The target was a DUF3990 domain-containing protein from the Bacillus cereus group.

Target sequence: MQFDPQRFFYHGTVDIFGNLISEKIIIVKRKNKGVDFGSGFYLTTNLTKAKIWAKDKAKYAVMPASEVLELLQMTPRDFLSMKKELKPVVLKYRIKDHEKWLNLNNKIFTKESLNWKQHILEWRKRDDIPSEWDWTYGPVADGGINQQDYHLVKAIFGMDQMAVHNELRANELLELVEVIPC

Starting minibinder: MDPDDIDLAEYLDSFFQGPINGDEKANLEFDPEDPDKVILYLYERDGDGWKRYRFTYPRAEVEKM

A model of the two together, with the target as the first chain:
Amino acid sequence: MQFDPQRFFYHGTVDIFGNLISEKIIIVKRKNKGVDFGSGFYLTTNLTKAKIWAKDKAKYAVMPASEVLELLQMTPRDFLSMKKELKPVVLKYRIKDHEKWLNLNNKIFTKESLNWKQHILEWRKRDDIPSEWDWTYGPVADGGINQQDYHLVKAIFGMDQMAVHNELRANELLELVEVIPC
Amino acid sequence: MDPDDIDLAEYLDSFFQGPINGDEKANLEFDPEDPDKVILYLYERDGDGWKRYRFTYPRAEVEKM
Repeated sequence: MQFDPQRFFYHGTVDIFGNLISEKIIIVKRKNKGVDFGSGFYLTTNLTKAKIWAKDKAKYAVMPASEVLELLQMTPRDFLSMKKELKPVVLKYRIKDHEKWLNLNNKIFTKESLNWKQHILEWRKRDDIPSEWDWTYGPVADGGINQQDYHLVKAIFGMDQMAVHNELRANELLELVEVIPC
Repeated sequence: MDPDDIDLAEYLDSFFQGPINGDEKANLEFDPEDPDKVILYLYERDGDGWKRYRFTYPRAEVEKM
């Protein structure tokens, strides 16, 4: 699995979140389980998988963080009242300046390796944004949030992800080129 | 799964940024039978299927967020 900055990158979400993200990419500190590379803005080169992400977010809608609710001008009750009306969408991005992107601090995992497994387990349990690199790329992990044996962390075939941790660089270098309905 | 060990904020936090983890999923809904309650459904992968857990909380817990 090689990183190719010439690819399109897809983010699966729901319509109201997509409206916010289309104006500005926002990276919030995440407390919940299951983010493989820590808090960040996550994309994949696989459009089909991004559509599945979007449909899952619409179907398994929980509560957005208070910062997101504030931007939406919604209470928690407002969100719960409308959540059945959420529509899955995919945001399509390109990298505007490939050389500049590649020169940012980054971590690239090319395969299901011991280093990748250990990294996944470390960052799945942290609730912070990596401060020493701007983006992470590698296979999507299959396996439980509560998995403690790194030997049991497995890559999902054909599923890559890029987690962007630097909000300023994300907004500078990721260009939204299309909003795709699911 | 013990309801006293559940951090509701963990499951009420944003999925704004990334995909939902493949081994666990959640859904929060109004309780159709009790106007003062919400229901948290948790799904854990169990082989090729899912185990579903159901927890009920006062609506006030959600409205305090």

All structures and outcomes here came from comparing computer predictions, and none was measured.

## Design 1: positions 26 and 63

The binder received methionine in place of Ala26, which had grazed target Tyr60, Ala61 and Val62, and phenylalanine in place of Glu63, which had formed a salt bridge with target Arg77. In terms of predicted binding, this was a large step backward from the starting design. No reliable complex emerged. Crowding at 26 or the lost charge pair could have been responsible.

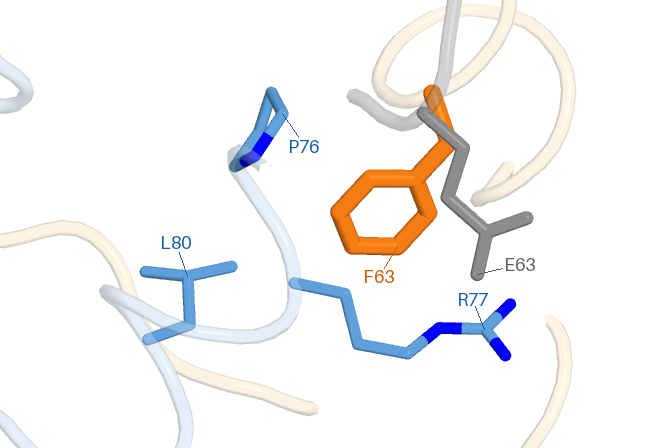
Phenylalanine in place of binder Glu63 near target Pro76, Arg77 and Leu80, with the old side chain gray, the new one orange and target residues blue. Here and below, any dashes link polar atoms that lie close in one sampled model; a bond that most other predictions lack is treated as absent in the text.

## Design 2: positions 12 and 26

Phenylalanine went in place of both Leu12, which had rested on target Met63, and the lightly touching Ala26. Per the model, the pair probably impaired recognition of the target. The binder could not be placed with confidence, perhaps because one or both rings lacked room.

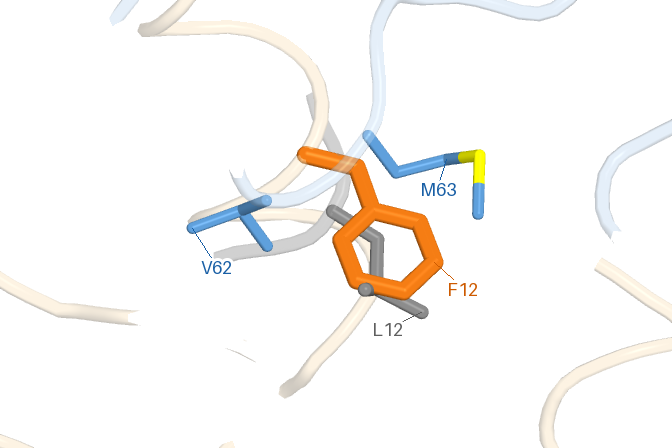
Phenylalanine in place of binder Leu12, beside target Val62 and Met63.

## Design 3: positions 17 and 25

This design had leucine in place of Gln17, which had hydrogen-bonded to the backbone of target Val28, and tyrosine in place of Lys25, which had paired with target Asp56 and leaned on Tyr60. The substitutions were expected to weaken binding greatly. The binding geometry became uncertain, plausibly because leucine cannot make that hydrogen bond, nor tyrosine that salt bridge.

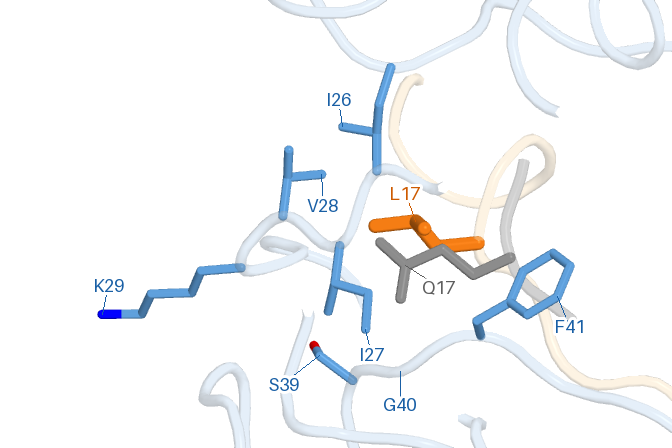
Leucine in place of binder Gln17, near target Ile26, Val28, Gly40 and Phe41.

## Design 4: positions 17 and 18

Asparagine went in place of Gln17, the partner of target Val28, and glutamate in place of Gly18, which had only brushed target Tyr42 and Lys57. For predicted binding, this was an improvement over the starting design, and it became the running best.

Asn17 hydrogen-bonded to the target backbone at both Ile26 and Val28. Glu18 lay against target Arg30, Val35 and Tyr42 and bonded to the backbone of Gly40. Exposed backbone groups need polar partners, which both substitutions appeared to supply.

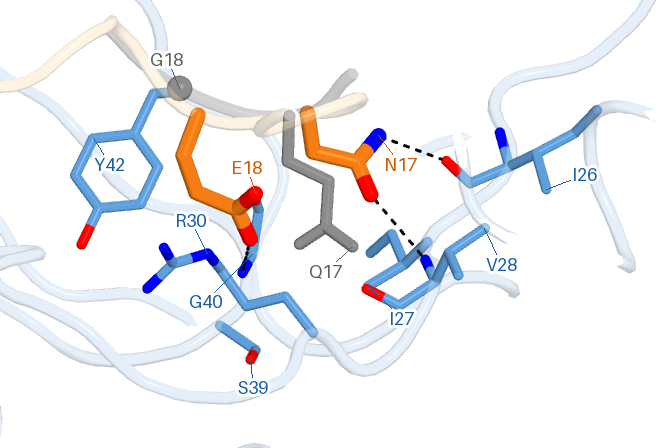
Asparagine and glutamate in place of binder Gln17 and Gly18, near target Ile26, Val28, Arg30, Gly40 and Tyr42.

## Design 5: positions 14, 16 and 24

Alanine went in place of Ser14, serine in place of Phe16, and isoleucine in place of Glu24. Ser14 had bonded to the backbone of target Met63, Phe16 had nestled among target Phe17, Ile21, Ile26, Val28 and Val68, and Glu24 had skimmed target Lys33. Per the model, recognition probably suffered severely. No dependable complex was found. Emptying the hydrophobic pocket around Phe16 was the likeliest cause, though it was not tested alone.

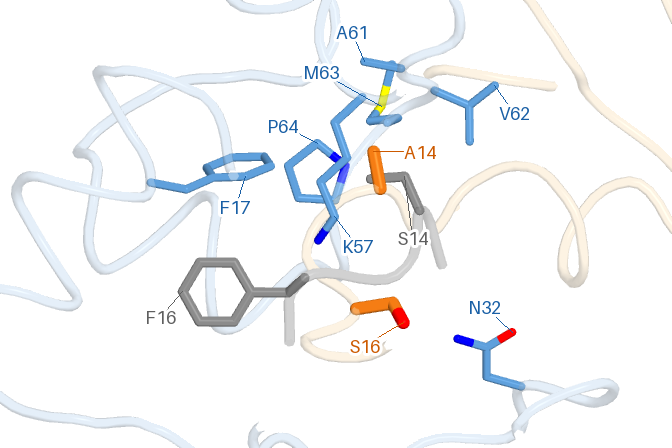
Serine and alanine in place of binder Phe16 and Ser14, with target Phe17, Lys57, Val62 and Met63.

## Design 6: position 59

Leucine went in place of Arg59, a second-helix residue whose positive charge had sat close to target Arg77. This was expected to improve binding, and it was carried forward. Leu59 settled against Arg77, suggesting that nonpolar contact had replaced repulsion. Farther away, binder Phe15 gained contact with target Phe17, Lys57 and Ala61.

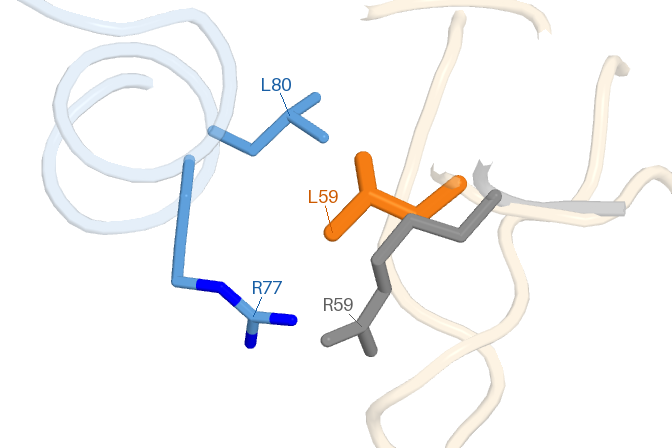
Leucine in place of binder Arg59, beside target Arg77 and Leu80.

## Design 7: position 40

Alanine went in place of Leu40, a second-strand residue with no lasting target contact. In terms of predicted binding, this was a step backward from the running best. Ala40 made no lasting contact either, but binder Glu18 lost a salt bridge to target Arg30, and binder Phe15 left target Pro64. The leucine may have supported the binder's own fold.

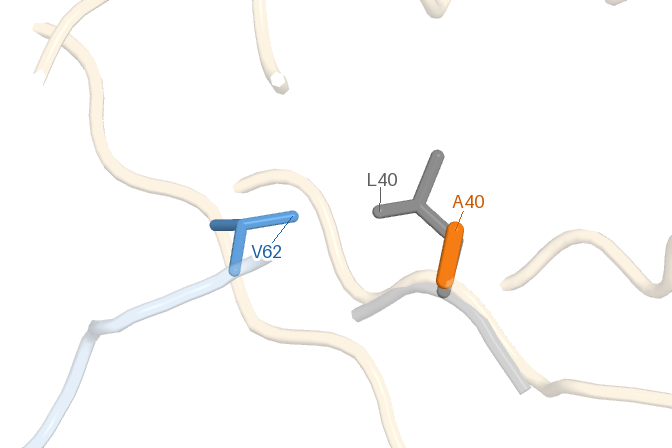
Alanine in place of binder Leu40, shown with target Val62.

## Design 8: positions 27, 30 and 44

Serine went in place of Asn27, leucine in place of Phe30, and valine in place of Glu44. Asn27 had hydrogen-bonded to target Lys83, Phe30 had covered target Arg77, Leu80 and Ser81, and Glu44 had had no regular target partner. Per the model, the set probably enhanced recognition, and all three were kept.

Ser27 preserved the hydrogen bond, Leu30 retained Leu80 and Ser81, and Val44 stayed off the target. Binder Leu28 gained a backbone-to-backbone bond with target Ala61. Smaller side chains may have seated the first strand better, or valine, which favors strands, may have steadied the sheet.

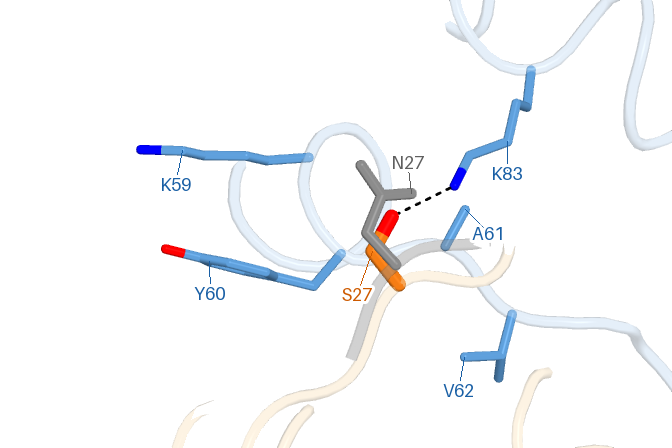
Serine in place of binder Asn27, near target Tyr60, Ala61 and Lys83.

## Design 9: positions 10 and 44

Leucine went in place of Glu10, which had touched target Asn32 and bonded to it through its own backbone, and alanine in place of the noncontacting Val44. The pair was expected to weaken binding. Leu10 still touched Asn32 but lost the bond, while Ala44 remained off the target. A nonpolar residue on a polar surface, or a less stable strand, could have explained the loss.

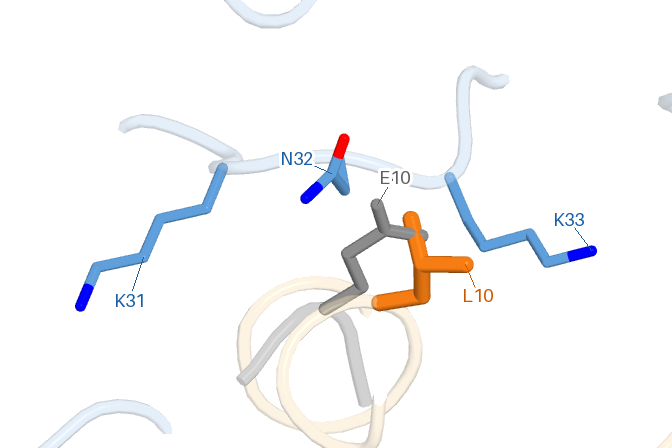
Leucine in place of binder Glu10, beside target Lys31, Asn32 and Lys33.

## Design 10: positions 12 and 21

Tyrosine went in place of Leu12, which had lain on target Met63, and valine in place of Asn21, which had lain on target Ile145. Predicted binding took a step backward from the running best. Tyr12 reached target Val62 as well as Met63, while Val21 hardly met Ile145. As in design 2, a ring at 12 accompanied a decline, but neither design isolated it.

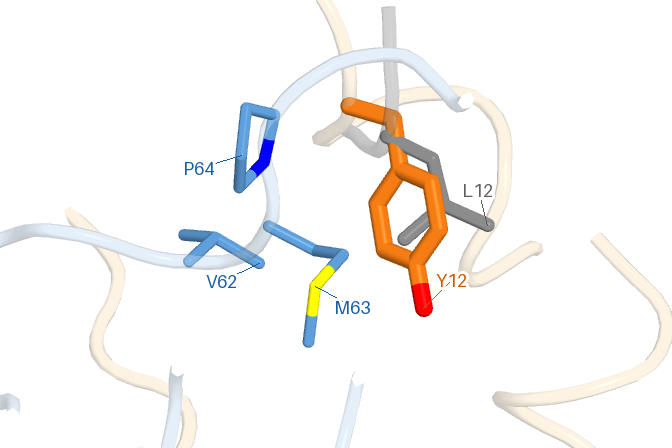
Tyrosine in place of binder Leu12, near target Val62, Met63 and Pro64.

## Design 11: positions 15, 26 and 45

Tyrosine went in place of Phe15, glutamate in place of Ala26, and serine in place of Arg45. Phe15 had sat among target Phe17, Lys57, Ala61, Val62, Pro64 and Phe79, Ala26 had had only glancing contacts, and Arg45 had paired with target Asp142. Per the model, recognition probably stayed intact, and the running best was unchanged.

Tyr15 filled the same pocket and bonded to the backbone of target Lys57, Glu26 touched target Val62, and the salt bridge disappeared. Gains and losses may have cancelled.

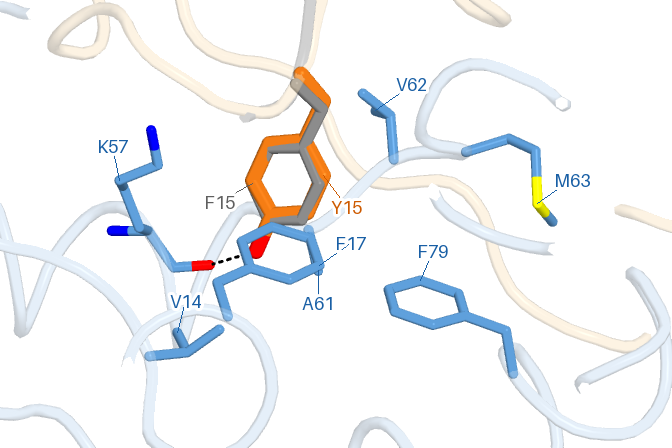
Tyrosine in place of binder Phe15, among target Phe17, Lys57, Ala61, Val62 and Phe79.

## Design 12: position 10

Serine went in place of Glu10, the neighbor of target Asn32. This was expected to leave binding as it was, and it was not adopted. Ser10 scarcely reached target Asn32 and Lys33, so the glutamate's contacts seemed dispensable. Their loss was therefore an unlikely explanation for design 9.

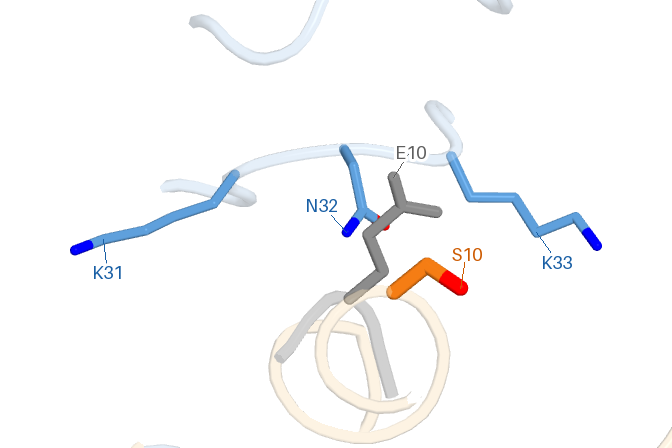
Serine in place of binder Glu10, near target Lys31, Asn32 and Lys33.

## Design 13: positions 18 and 44

Glycine returned in place of Glu18, which had engaged target Val35, Gly40 and Tyr42, and glutamate in place of Val44, which had no steady partner. In terms of predicted binding, this fell behind the running best. Gly18 kept only a backbone bond to target Lys57, and Glu44 stayed off the target. The missing side chain at 18 offered an explanation, although design 9 had also declined on losing Val44.

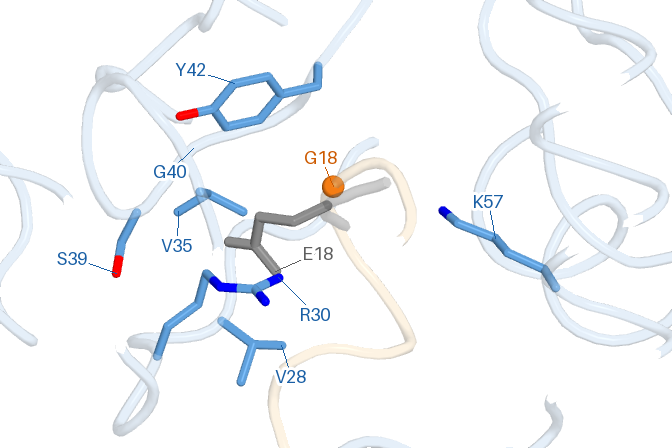
Glycine in place of binder Glu18, near target Val35, Gly40, Tyr42 and Lys57.

## Design 14: positions 9 and 21

Lysine went in place of Ala9, which had made no persistent target contact, and serine in place of Asn21, which had rested on target Ile145. Per the model, the pair probably enhanced recognition, and it became the running best.

Lys9 stayed clear of the target, and Ser21 only grazed Ile145, so their own contacts did not explain the gain. The effect may have been indirect, since binder Phe15 now reached target Met63 and binder Phe16 reached target Leu20.

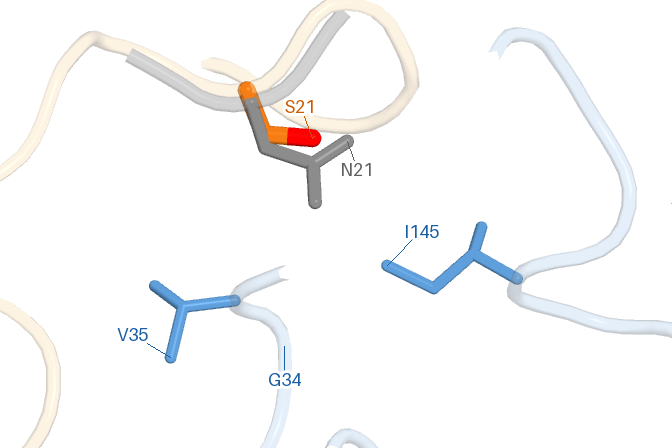
Serine in place of binder Asn21, near target Gly34, Val35 and Ile145.

## Design 15: position 17

Methionine went in place of Asn17, which had bonded to the backbone of target Ile26 and Val28. This was expected to weaken binding. Met17 lay against target Ile21 and Phe41 and made a backbone bond with Tyr42, but both side-chain hydrogen bonds vanished. Hydrophobic contact apparently could not replace them, consistent with the leucine in design 3.

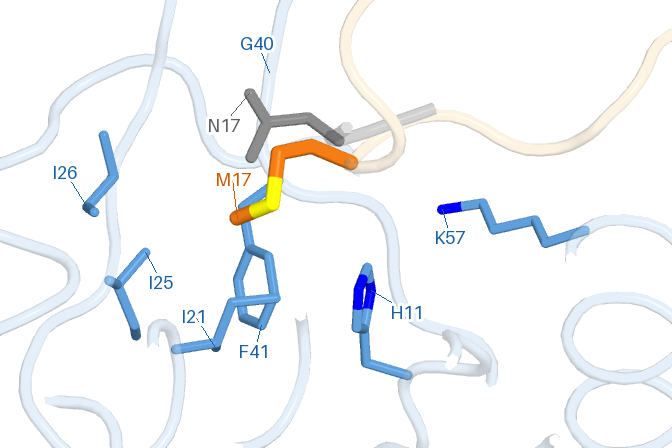
Methionine in place of binder Asn17, near target Ile21, Ile26, Gly40 and Phe41.

## What the predictions favored

Design 14 was the best overall, with far better predicted binding than the start. It carried Lys9, Asn17, Glu18, Ser21, Ser27, Leu30, Val44 and Leu59.

Final binder: MDPDDIDLKEYLDSFFNEPISGDEKASLELDPEDPDKVILYLYVRDGDGWKRYRFTYPLAEVEKM

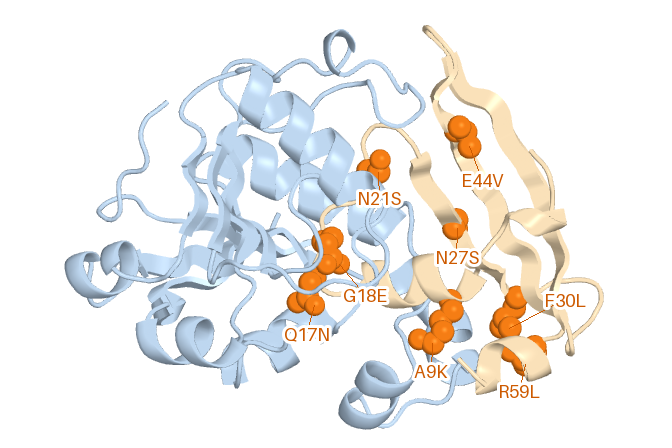
The final complex, with the target pale blue, the binder pale orange and side chains that differ from the start as orange spheres.

The predictions favored aromatic anchors at binder positions 15 and 16, filling hydrophobic pockets around target Phe17. Next to them, they favored a short hydrogen-bonding side chain at 17 and glutamate at 18, both bonding to the target's backbone. Along the first strand, the best design paired Lys25 with target Asp56, bonded Ser27 to target Lys83, and laid leucines at 28 and 30 on target Leu80. Away from the interface, Leu40 mattered, and Val44 may have too.

The predictions argued against a nonpolar residue at 17, a small one at 40, and a positive charge at 59 facing target Arg77. More tentatively, since these came only in combinations, they disfavored rings at 12, bulky hydrophobic residues at 26, and giving up Phe16 or Lys25.